# Designing a minibinder against a RimI-like enzyme

Our target is a bacterial ribosomal protein S18 acetylase RimI-like enzyme.

Target sequence: MAVTIRLLGSADAALIATAADVFDHCPQAHLTAEFLQDPRHHLIAAIDDSQLVGFISAVHYVHPDKPAELWINEVGVAPSHQGQGIGRQMLRLVLEHGKKLGCVNAWVLTDRNNPAAMRLYAGAGGVEAEKPAVMFEFGLEGGESITESQP

Starting binder sequence: GLTVTLENLTKRNILLVDVAAVLFDKDGKKVGEEFVIVMQEPSSPDNPPAKYVKVPSPFSPEALRKAKRLEVTIKDLEFD

Predicted complex (target, then binder):
Amino acid sequence: MAVTIRLLGSADAALIATAADVFDHCPQAHLTAEFLQDPRHHLIAAIDDSQLVGFISAVHYVHPDKPAELWINEVGVAPSHQGQGIGRQMLRLVLEHGKKLGCVNAWVLTDRNNPAAMRLYAGAGGVEAEKPAVMFEFGLEGGESITESQP
Amino acid sequence: GLTVTLENLTKRNILLVDVAAVLFDKDGKKVGEEFVIVMQEPSSPDNPPAKYVKVPSPFSPEALRKAKRLEVTIKDLEFD
């Protein structure tokens, strides 16, 4: 078994369709193409025998007044491939990619009740934020029915 | 895409190789750069050390068309 870890590009859309139960939902072709074509969206893949067995998704973003930053959005490794250091090597590579992009830091959110994620990030030199942070969520879907008025 | 093949000249099994691959055009300008990690299984009596490690480097077709020289750096190498 040889696992290759690398950044995916727009030519790699078919590889995402091979995913071994690592995404929350089944990948959709048009969303995959949009993601891979966008220069600010990044996907690191772990590939075993032409099958995607792990990924990290990330976004780098710019500021008008300070250097770019890298947001590490999702990290997943197929259950069949967990415990082999794949997550650590994907993280190593996405951080190096962030440096290449000119990012001056990277950040990720995780649940304190996920000890594997906590160990992964700390083991890679991540430092927990000193002040607690709160995530606020806003619903943006149109949930109301539009009732047609008749004169 | 470009595949770099590394020959293992040792009797030891390579567990991990971390590679930076850089393409340059005829004027010496960098036209592509890729980072790739290859992880391999530990050796055993039924799985002897591989003689070669294939490192796929997914350069764009545009970078490959412009390229005249490839530079490969082994950034890390682990053995079992």

Every structure and effect here comes from comparing computed predictions, not from measurement.

## V36A and V38P

We begin on the binder's third strand, where Val36 grazes target Thr4, Ile5, Arg6 and Leu93, and Val38 grazes target Val3 and Thr4. The binder carrying V36A and V38P is predicted to bind far worse than the start, which remains our working design. No reliable complex emerges. Proline may disrupt the strand, but we cannot separate the two substitutions.

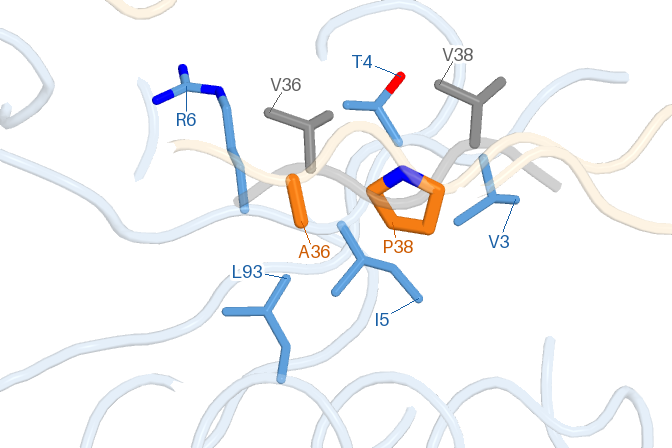
V36A and V38P overlaid on the earlier pose, with old side chains gray, new ones orange, and target Val3, Thr4, Ile5, Arg6 and Leu93 blue. The close-ups each come from a single predicted structure, whose polar contacts are dashed; only those that persist from model to model count as bonds in the text.

## V36S and M39I

Now we change binder Val36 alongside Met39, which makes a backbone hydrogen bond with target Val3 and nestles against Ile5, Gly85, Ile86 and Gln89. With V36S and M39I, predicted affinity falls sharply. Again the binder has no dependable placement. Serine may weaken the strand, and branched isoleucine may fit poorly where flexible methionine sat.

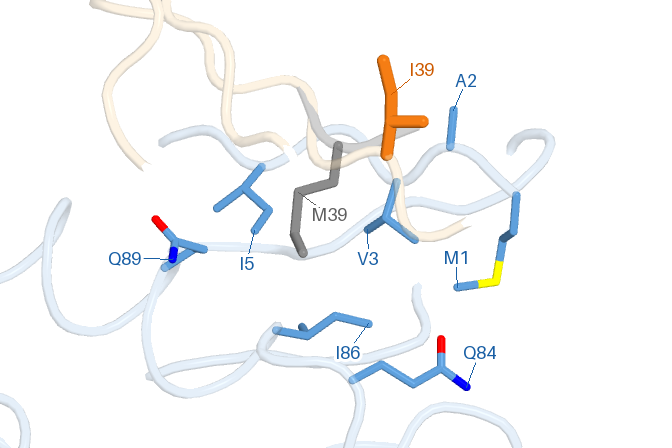
M39I, with target residues including Val3, Ile5, Ile86 and Gln89.

## V22T and F35E

Binder Val22, on the second strand, has no lasting target contact, while Phe35, on the third, rests against target Leu93, Glu96 and Lys100. In the V22T and F35E variant, predicted recognition improves, and this becomes our working design.

Glu35 still touches target Leu93 but sits near the like-charged Glu96. Binder Asp18 stops packing against target Arg92, and binder Glu33 loses its packing and backbone hydrogen bond with target Lys100. These contacts do not explain the gain.

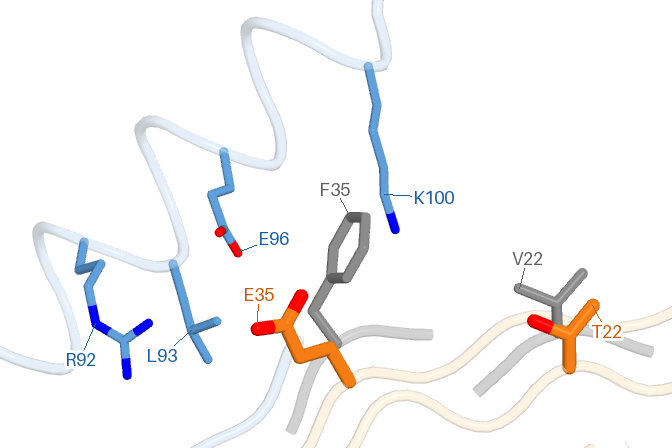
F35E and V22T, with target Arg92, Leu93, Glu96 and Lys100.

## P56H and P58D

Binder Pro56, on the fourth strand, touches target Thr4, and Pro58, in the following loop, touches target Arg6. The design carrying P56H and P58D roughly matches the working design in predicted binding and is not kept. His56 loses steady contact, while binder Gln40 picks up target Ala2. Asp58 forms a salt bridge with target Arg6 but approaches Asp12, so gains and losses may cancel.

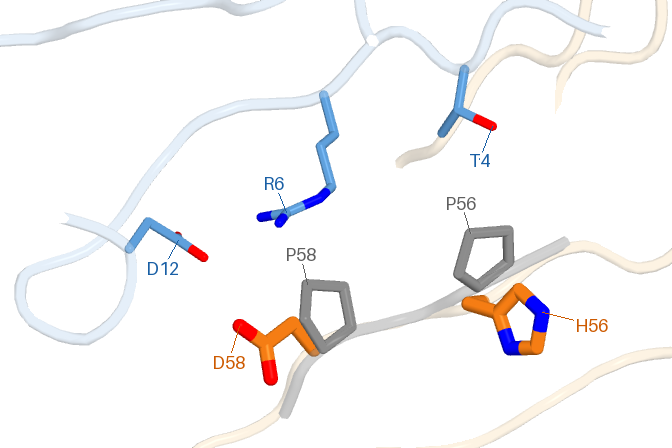
P58D and P56H, with target Thr4, Arg6 and Asp12.

## E35Q and M39L

We return to binder Glu35, beside target Leu93 and Glu96, and binder Met39, in its niche by target Ile5 and Ile86. After E35Q and M39L, predicted affinity holds, and the working design stays. Gln35 keeps Leu93 and hydrogen bonds to target Glu96 and Lys100. Leu39 preserves methionine's contacts except Gly85, suggesting that it is a reasonable hydrophobic stand-in.

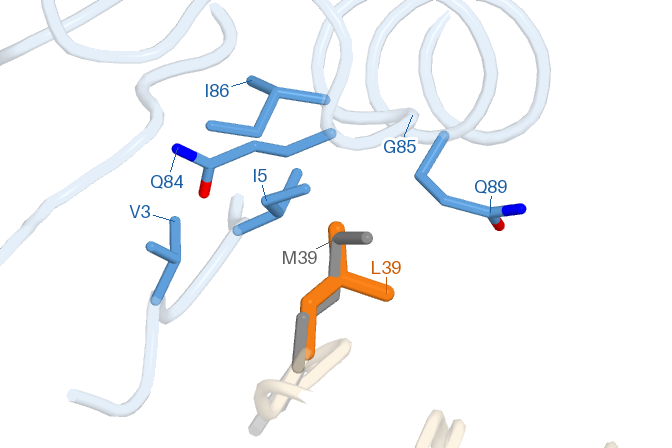
M39L, with target Val3, Ile5, Gln84, Gly85, Ile86 and Gln89.

## V36R and K75R

In the working design, Val36 lies against target Arg6, and Lys75, on the fifth strand, forms a salt bridge with target Glu96. In the V36R and K75R variant, predicted recognition is much poorer. Arg36 presses against target Arg6, while Arg75 loses the bridge and lies near target Lys100. Binder Pro56 and Pro58 also lose their contacts. Repulsion between positive charges is a plausible cause.

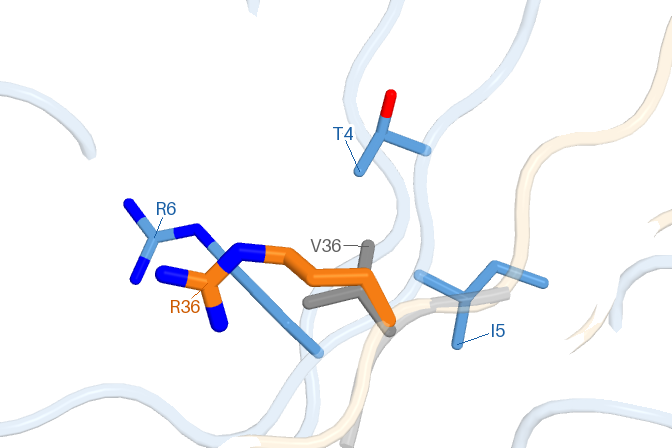
V36R, with target Thr4, Ile5 and Arg6.

## D18F and E35P

Binder Asp18, on the second strand, forms a salt bridge with target Arg92, and binder Glu35 touches target Leu93. Both sit near target Glu96. The design carrying D18F and E35P falls far short of the working design in predicted binding. With no trustworthy pose to inspect, we cannot say whether either substitution or their combination is responsible.

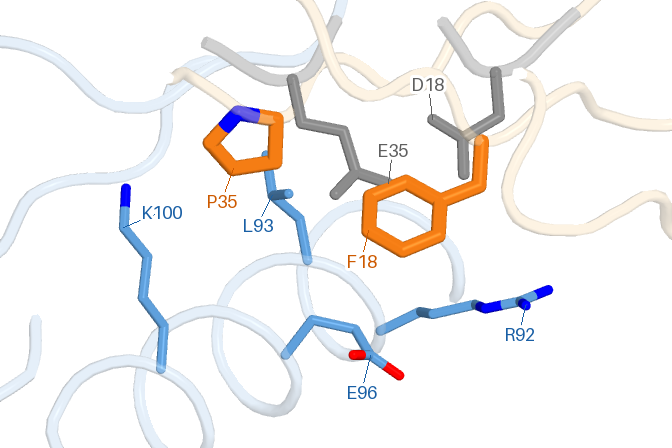
E35P and D18F, with target Arg92, Leu93, Glu96 and Lys100.

## E35P and Q40N

The same proline now accompanies a change at binder Gln40, which only brushes target Met1 and Ala2. With E35P and Q40N, predicted affinity is about unchanged, and we keep neither. Pro35 retains target Leu93, and Asn40 stays peripheral. Binder Glu33 trades its salt bridge with target Lys100 for a backbone hydrogen bond, and packing against target Arg6 is lost. So proline at 35 seems tolerable, at least in this setting.

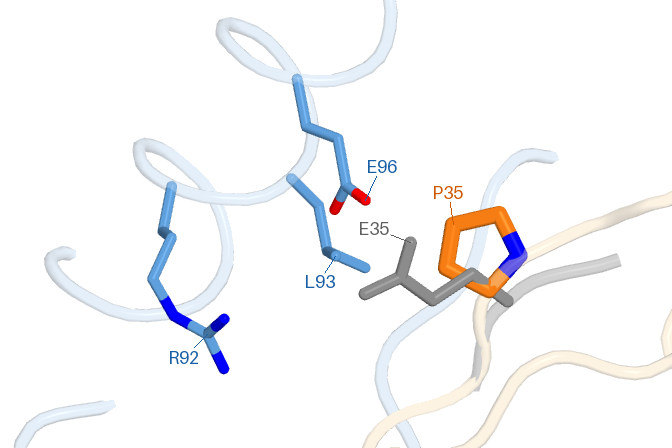
E35P, with target Arg92, Leu93 and Glu96.

## I37T and P58I

Binder Ile37 pairs its backbone with target Ile5 and leans on Leu93, while binder Pro58 touches target Arg6. In the I37T and P58I variant, modelled recognition is poorer. Thr37 keeps the backbone pairing but exchanges Leu93 packing for a hydrogen bond to target Arg92, which also gains a salt bridge from binder Glu35. Ile58 has no stable contact. The new polar contacts apparently cannot repay the lost packing.

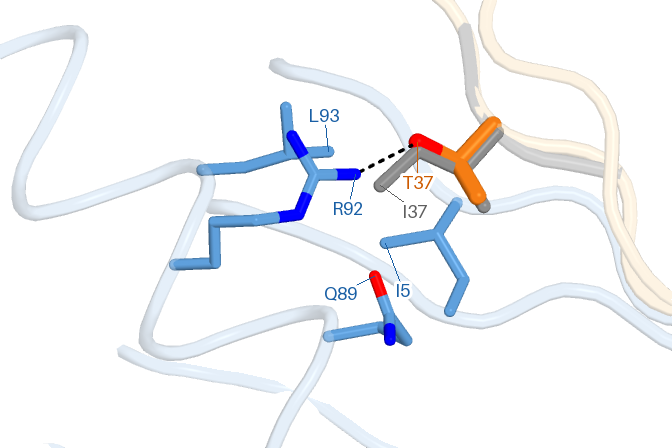
I37T, with target Ile5, Gln89, Arg92 and Leu93.

## E35H and P56Y

Recall that binder Glu35 sits by target Leu93 and Glu96, and binder Pro56 against target Thr4. The design carrying E35H and P56Y is expected to bind about as well as the working design, which stays. His35 keeps Leu93 and hydrogen bonds to Glu96, while Tyr56 merely skims target Arg6. Both positions appear fairly permissive.

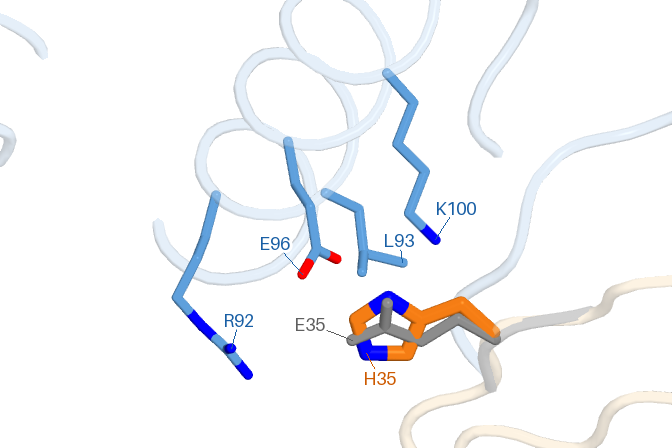
E35H, with target Arg92, Leu93, Glu96 and Lys100.

## E35W and M39Y

Next, aromatic rings replace binder Glu35, next to target Leu93, and binder Met39, against target Ile5, Gly85, Ile86 and Gln89. As a result of E35W and M39Y, predicted affinity drops steeply. No convincing complex forms. Excess bulk is a possible reason, though we have no contacts to confirm it.

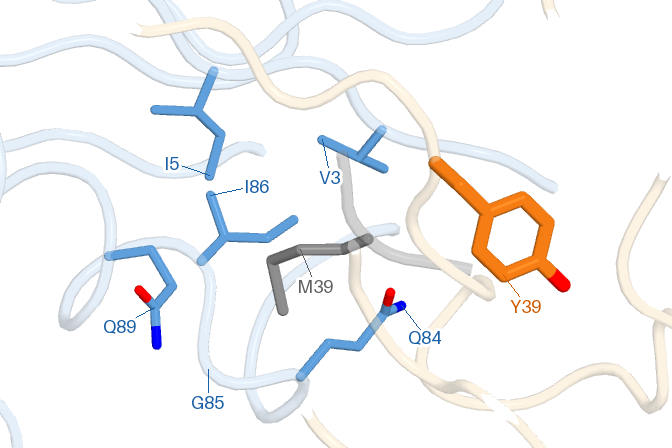
M39Y overlaid on the earlier pose, with target Val3, Ile5, Gln84, Gly85, Ile86 and Gln89.

## M39F and P58D

We revisit binder Met39 in that niche, together with Pro58, which rests on target Arg6. In the M39F and P58D variant, predicted recognition is far poorer. Phe39 keeps methionine's contacts except target Gly85, and Asp58 again bridges to target Arg6 near Asp12. Since P58D was tolerated alongside P56H, suspicion falls on phenylalanine. Leucine also lost Gly85, so the ring's shape is a likelier cause than that missing contact.

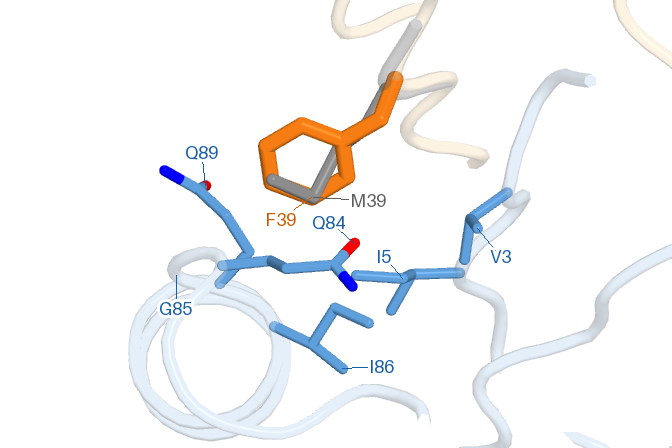
M39F, with target Val3, Ile5, Gln84, Gly85, Ile86 and Gln89.

## D18T and E33S

Binder Asp18 and Glu33 form salt bridges with target Arg92 and Lys100, respectively. The design carrying D18T and E33S greatly underperforms the working design in predicted binding. Thr18 hydrogen bonds to Arg92, and Ser33 hardly reaches Lys100. Binder Asp76 gains a bridge to Arg92, but binder Lys75 loses its bridge and Pro58 its packing. Weaker charge pairing along the target helix may explain the drop.

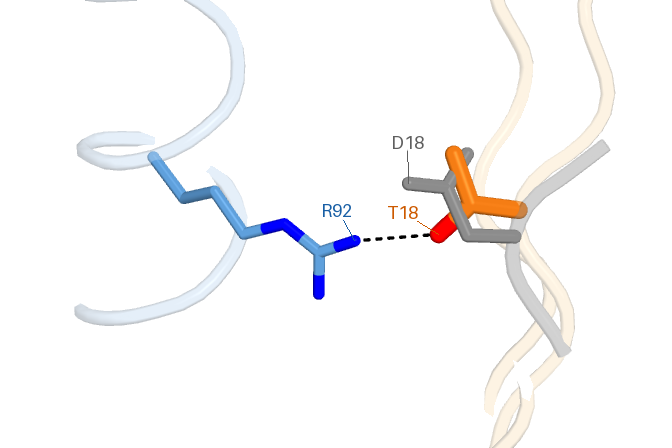
D18T, with target Arg92.

## E35K and M39N

Here we reverse the charge of binder Glu35, near target Glu96, and put a polar group in place of Met39, against target Ile5 and Ile86. With E35K and M39N, computed affinity decreases greatly. Lys35 bridges to Glu96, but binder Lys75 and Glu33 lose their bridges. Asn39 keeps the backbone pairing and hydrogen bonds to the backbone of target Gln84, yet gives up methionine's packing. Either loss could matter.

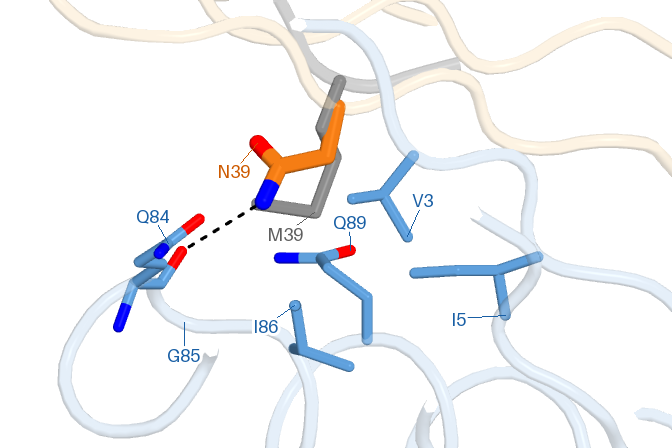
M39N, with target Val3, Ile5, Gln84, Gly85, Ile86 and Gln89.

## D18F and S57M

Binder Asp18 bridges to target Arg92 near the like-charged Glu96, while binder Ser57, on the fourth strand, makes no steady contact. In the D18F and S57M variant, predicted recognition improves, and we carry both forward.

Phe18 lies against target Arg92 and Leu93, while Met57 still has no steady partner. Binder Glu35 leaves Leu93 for a salt bridge with target Lys100, and binder Ile37 and Asp76 gain packing against target Gln89 and Arg92, respectively. The ring may help by covering nonpolar surface and removing a repulsion. But D18F is never tested alone, and it fared badly with E35P, so any benefit seems to depend on context.

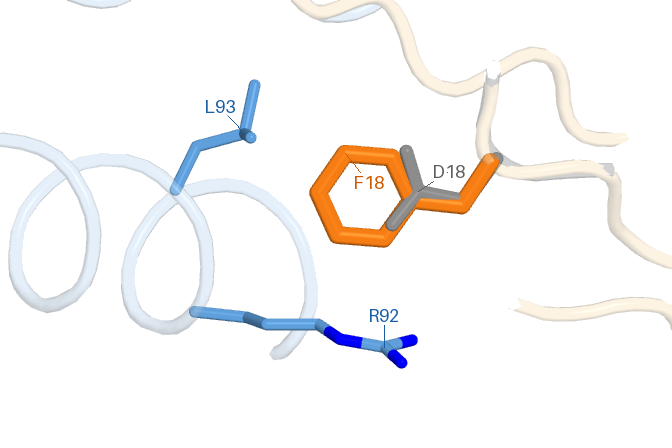
D18F, with target Arg92 and Leu93.

## E33T and D76N

Binder Glu33 bridges to target Lys100, and Asp76, on the binder's fifth strand, both packs and pairs charges with target Arg92. The design carrying E33T and D76N underperforms the new working design in predicted binding. Thr33 loses steady contact, Asn76 scarcely meets Arg92, and binder Lys75 now lies near target Lys100. The missing salt bridges are the likely cost.

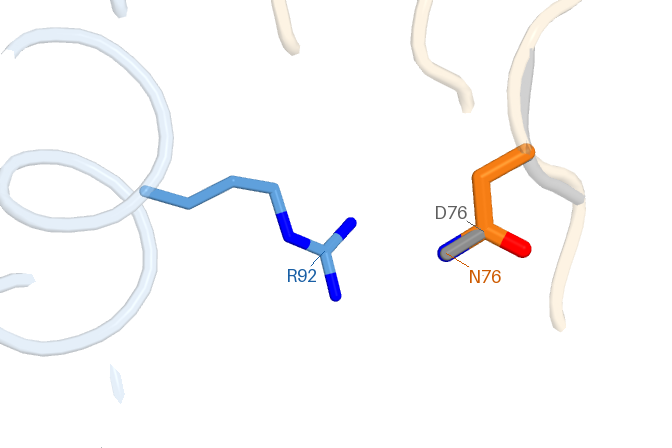
D76N, with target Arg92.

## E41K and K51R

In the binder's loops, Glu41 packs and pairs backbones with target Met1, while Lys51 has no lasting contact. After E41K and K51R, predicted affinity holds, and the working design stays. Lys41 only grazes Met1, and Arg51 finds no steady partner, suggesting that this end of the interface contributes little.

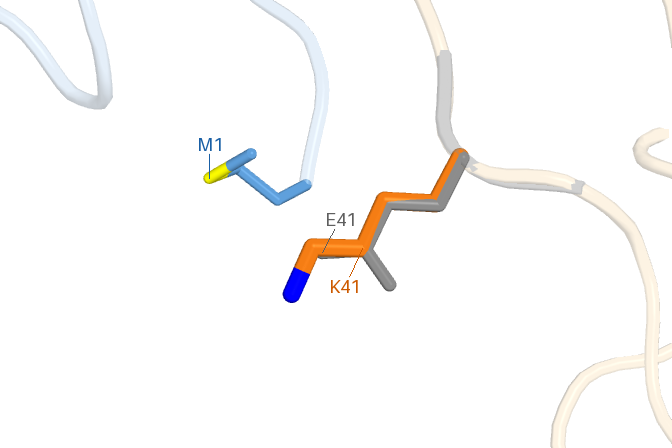
E41K, with target Met1.

## The resulting design and what the predictions favor

Our best design carries V22T, F35E, D18F and S57M. It is predicted to bind far better than the start, with a confidently modelled interface.

Final sequence: GLTVTLENLTKRNILLVFVAATLFDKDGKKVGEEEVIVMQEPSSPDNPPAKYVKVPMPFSPEALRKAKRLEVTIKDLEFD

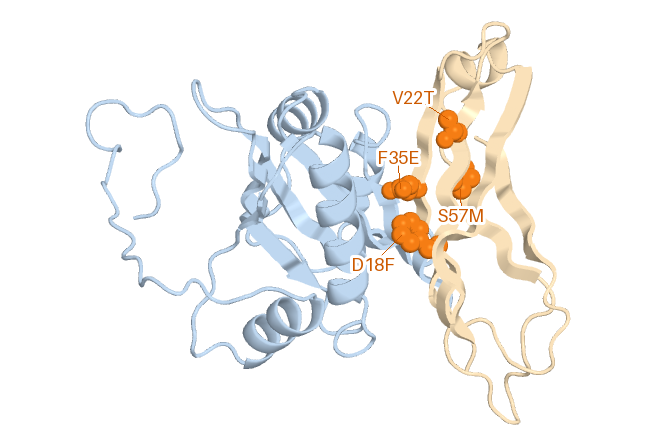
The whole final complex, with the target pale blue, the binder pale orange, and side chains that differ from the start as orange spheres.

So what does this target want? The predictions favor a binder strand that pairs with the target's own, joining the backbones of binder positions 37 and 39 to target Ile5 and Val3. They favor hydrophobic isoleucine at 37, methionine or leucine at 39, and keeping valine at 36.

Along the target helix, they favor acidic side chains at binder positions 33 and 76, facing target Lys100 and Arg92, and lysine at 75, facing target Glu96. Phenylalanine at binder position 18 can cover target Arg92 and Leu93. Binder position 35 accepts several side chains, and 41 and 56 also seem forgiving.

Because substitutions came in pairs, these individual preferences remain inferences. With that caution, the predictions argue against aromatic, beta-branched or small polar residues at binder position 39, proline at 38, combining Pro35 with Phe18, stripping away the acids facing the helix, and placing positive charge against target Arg6.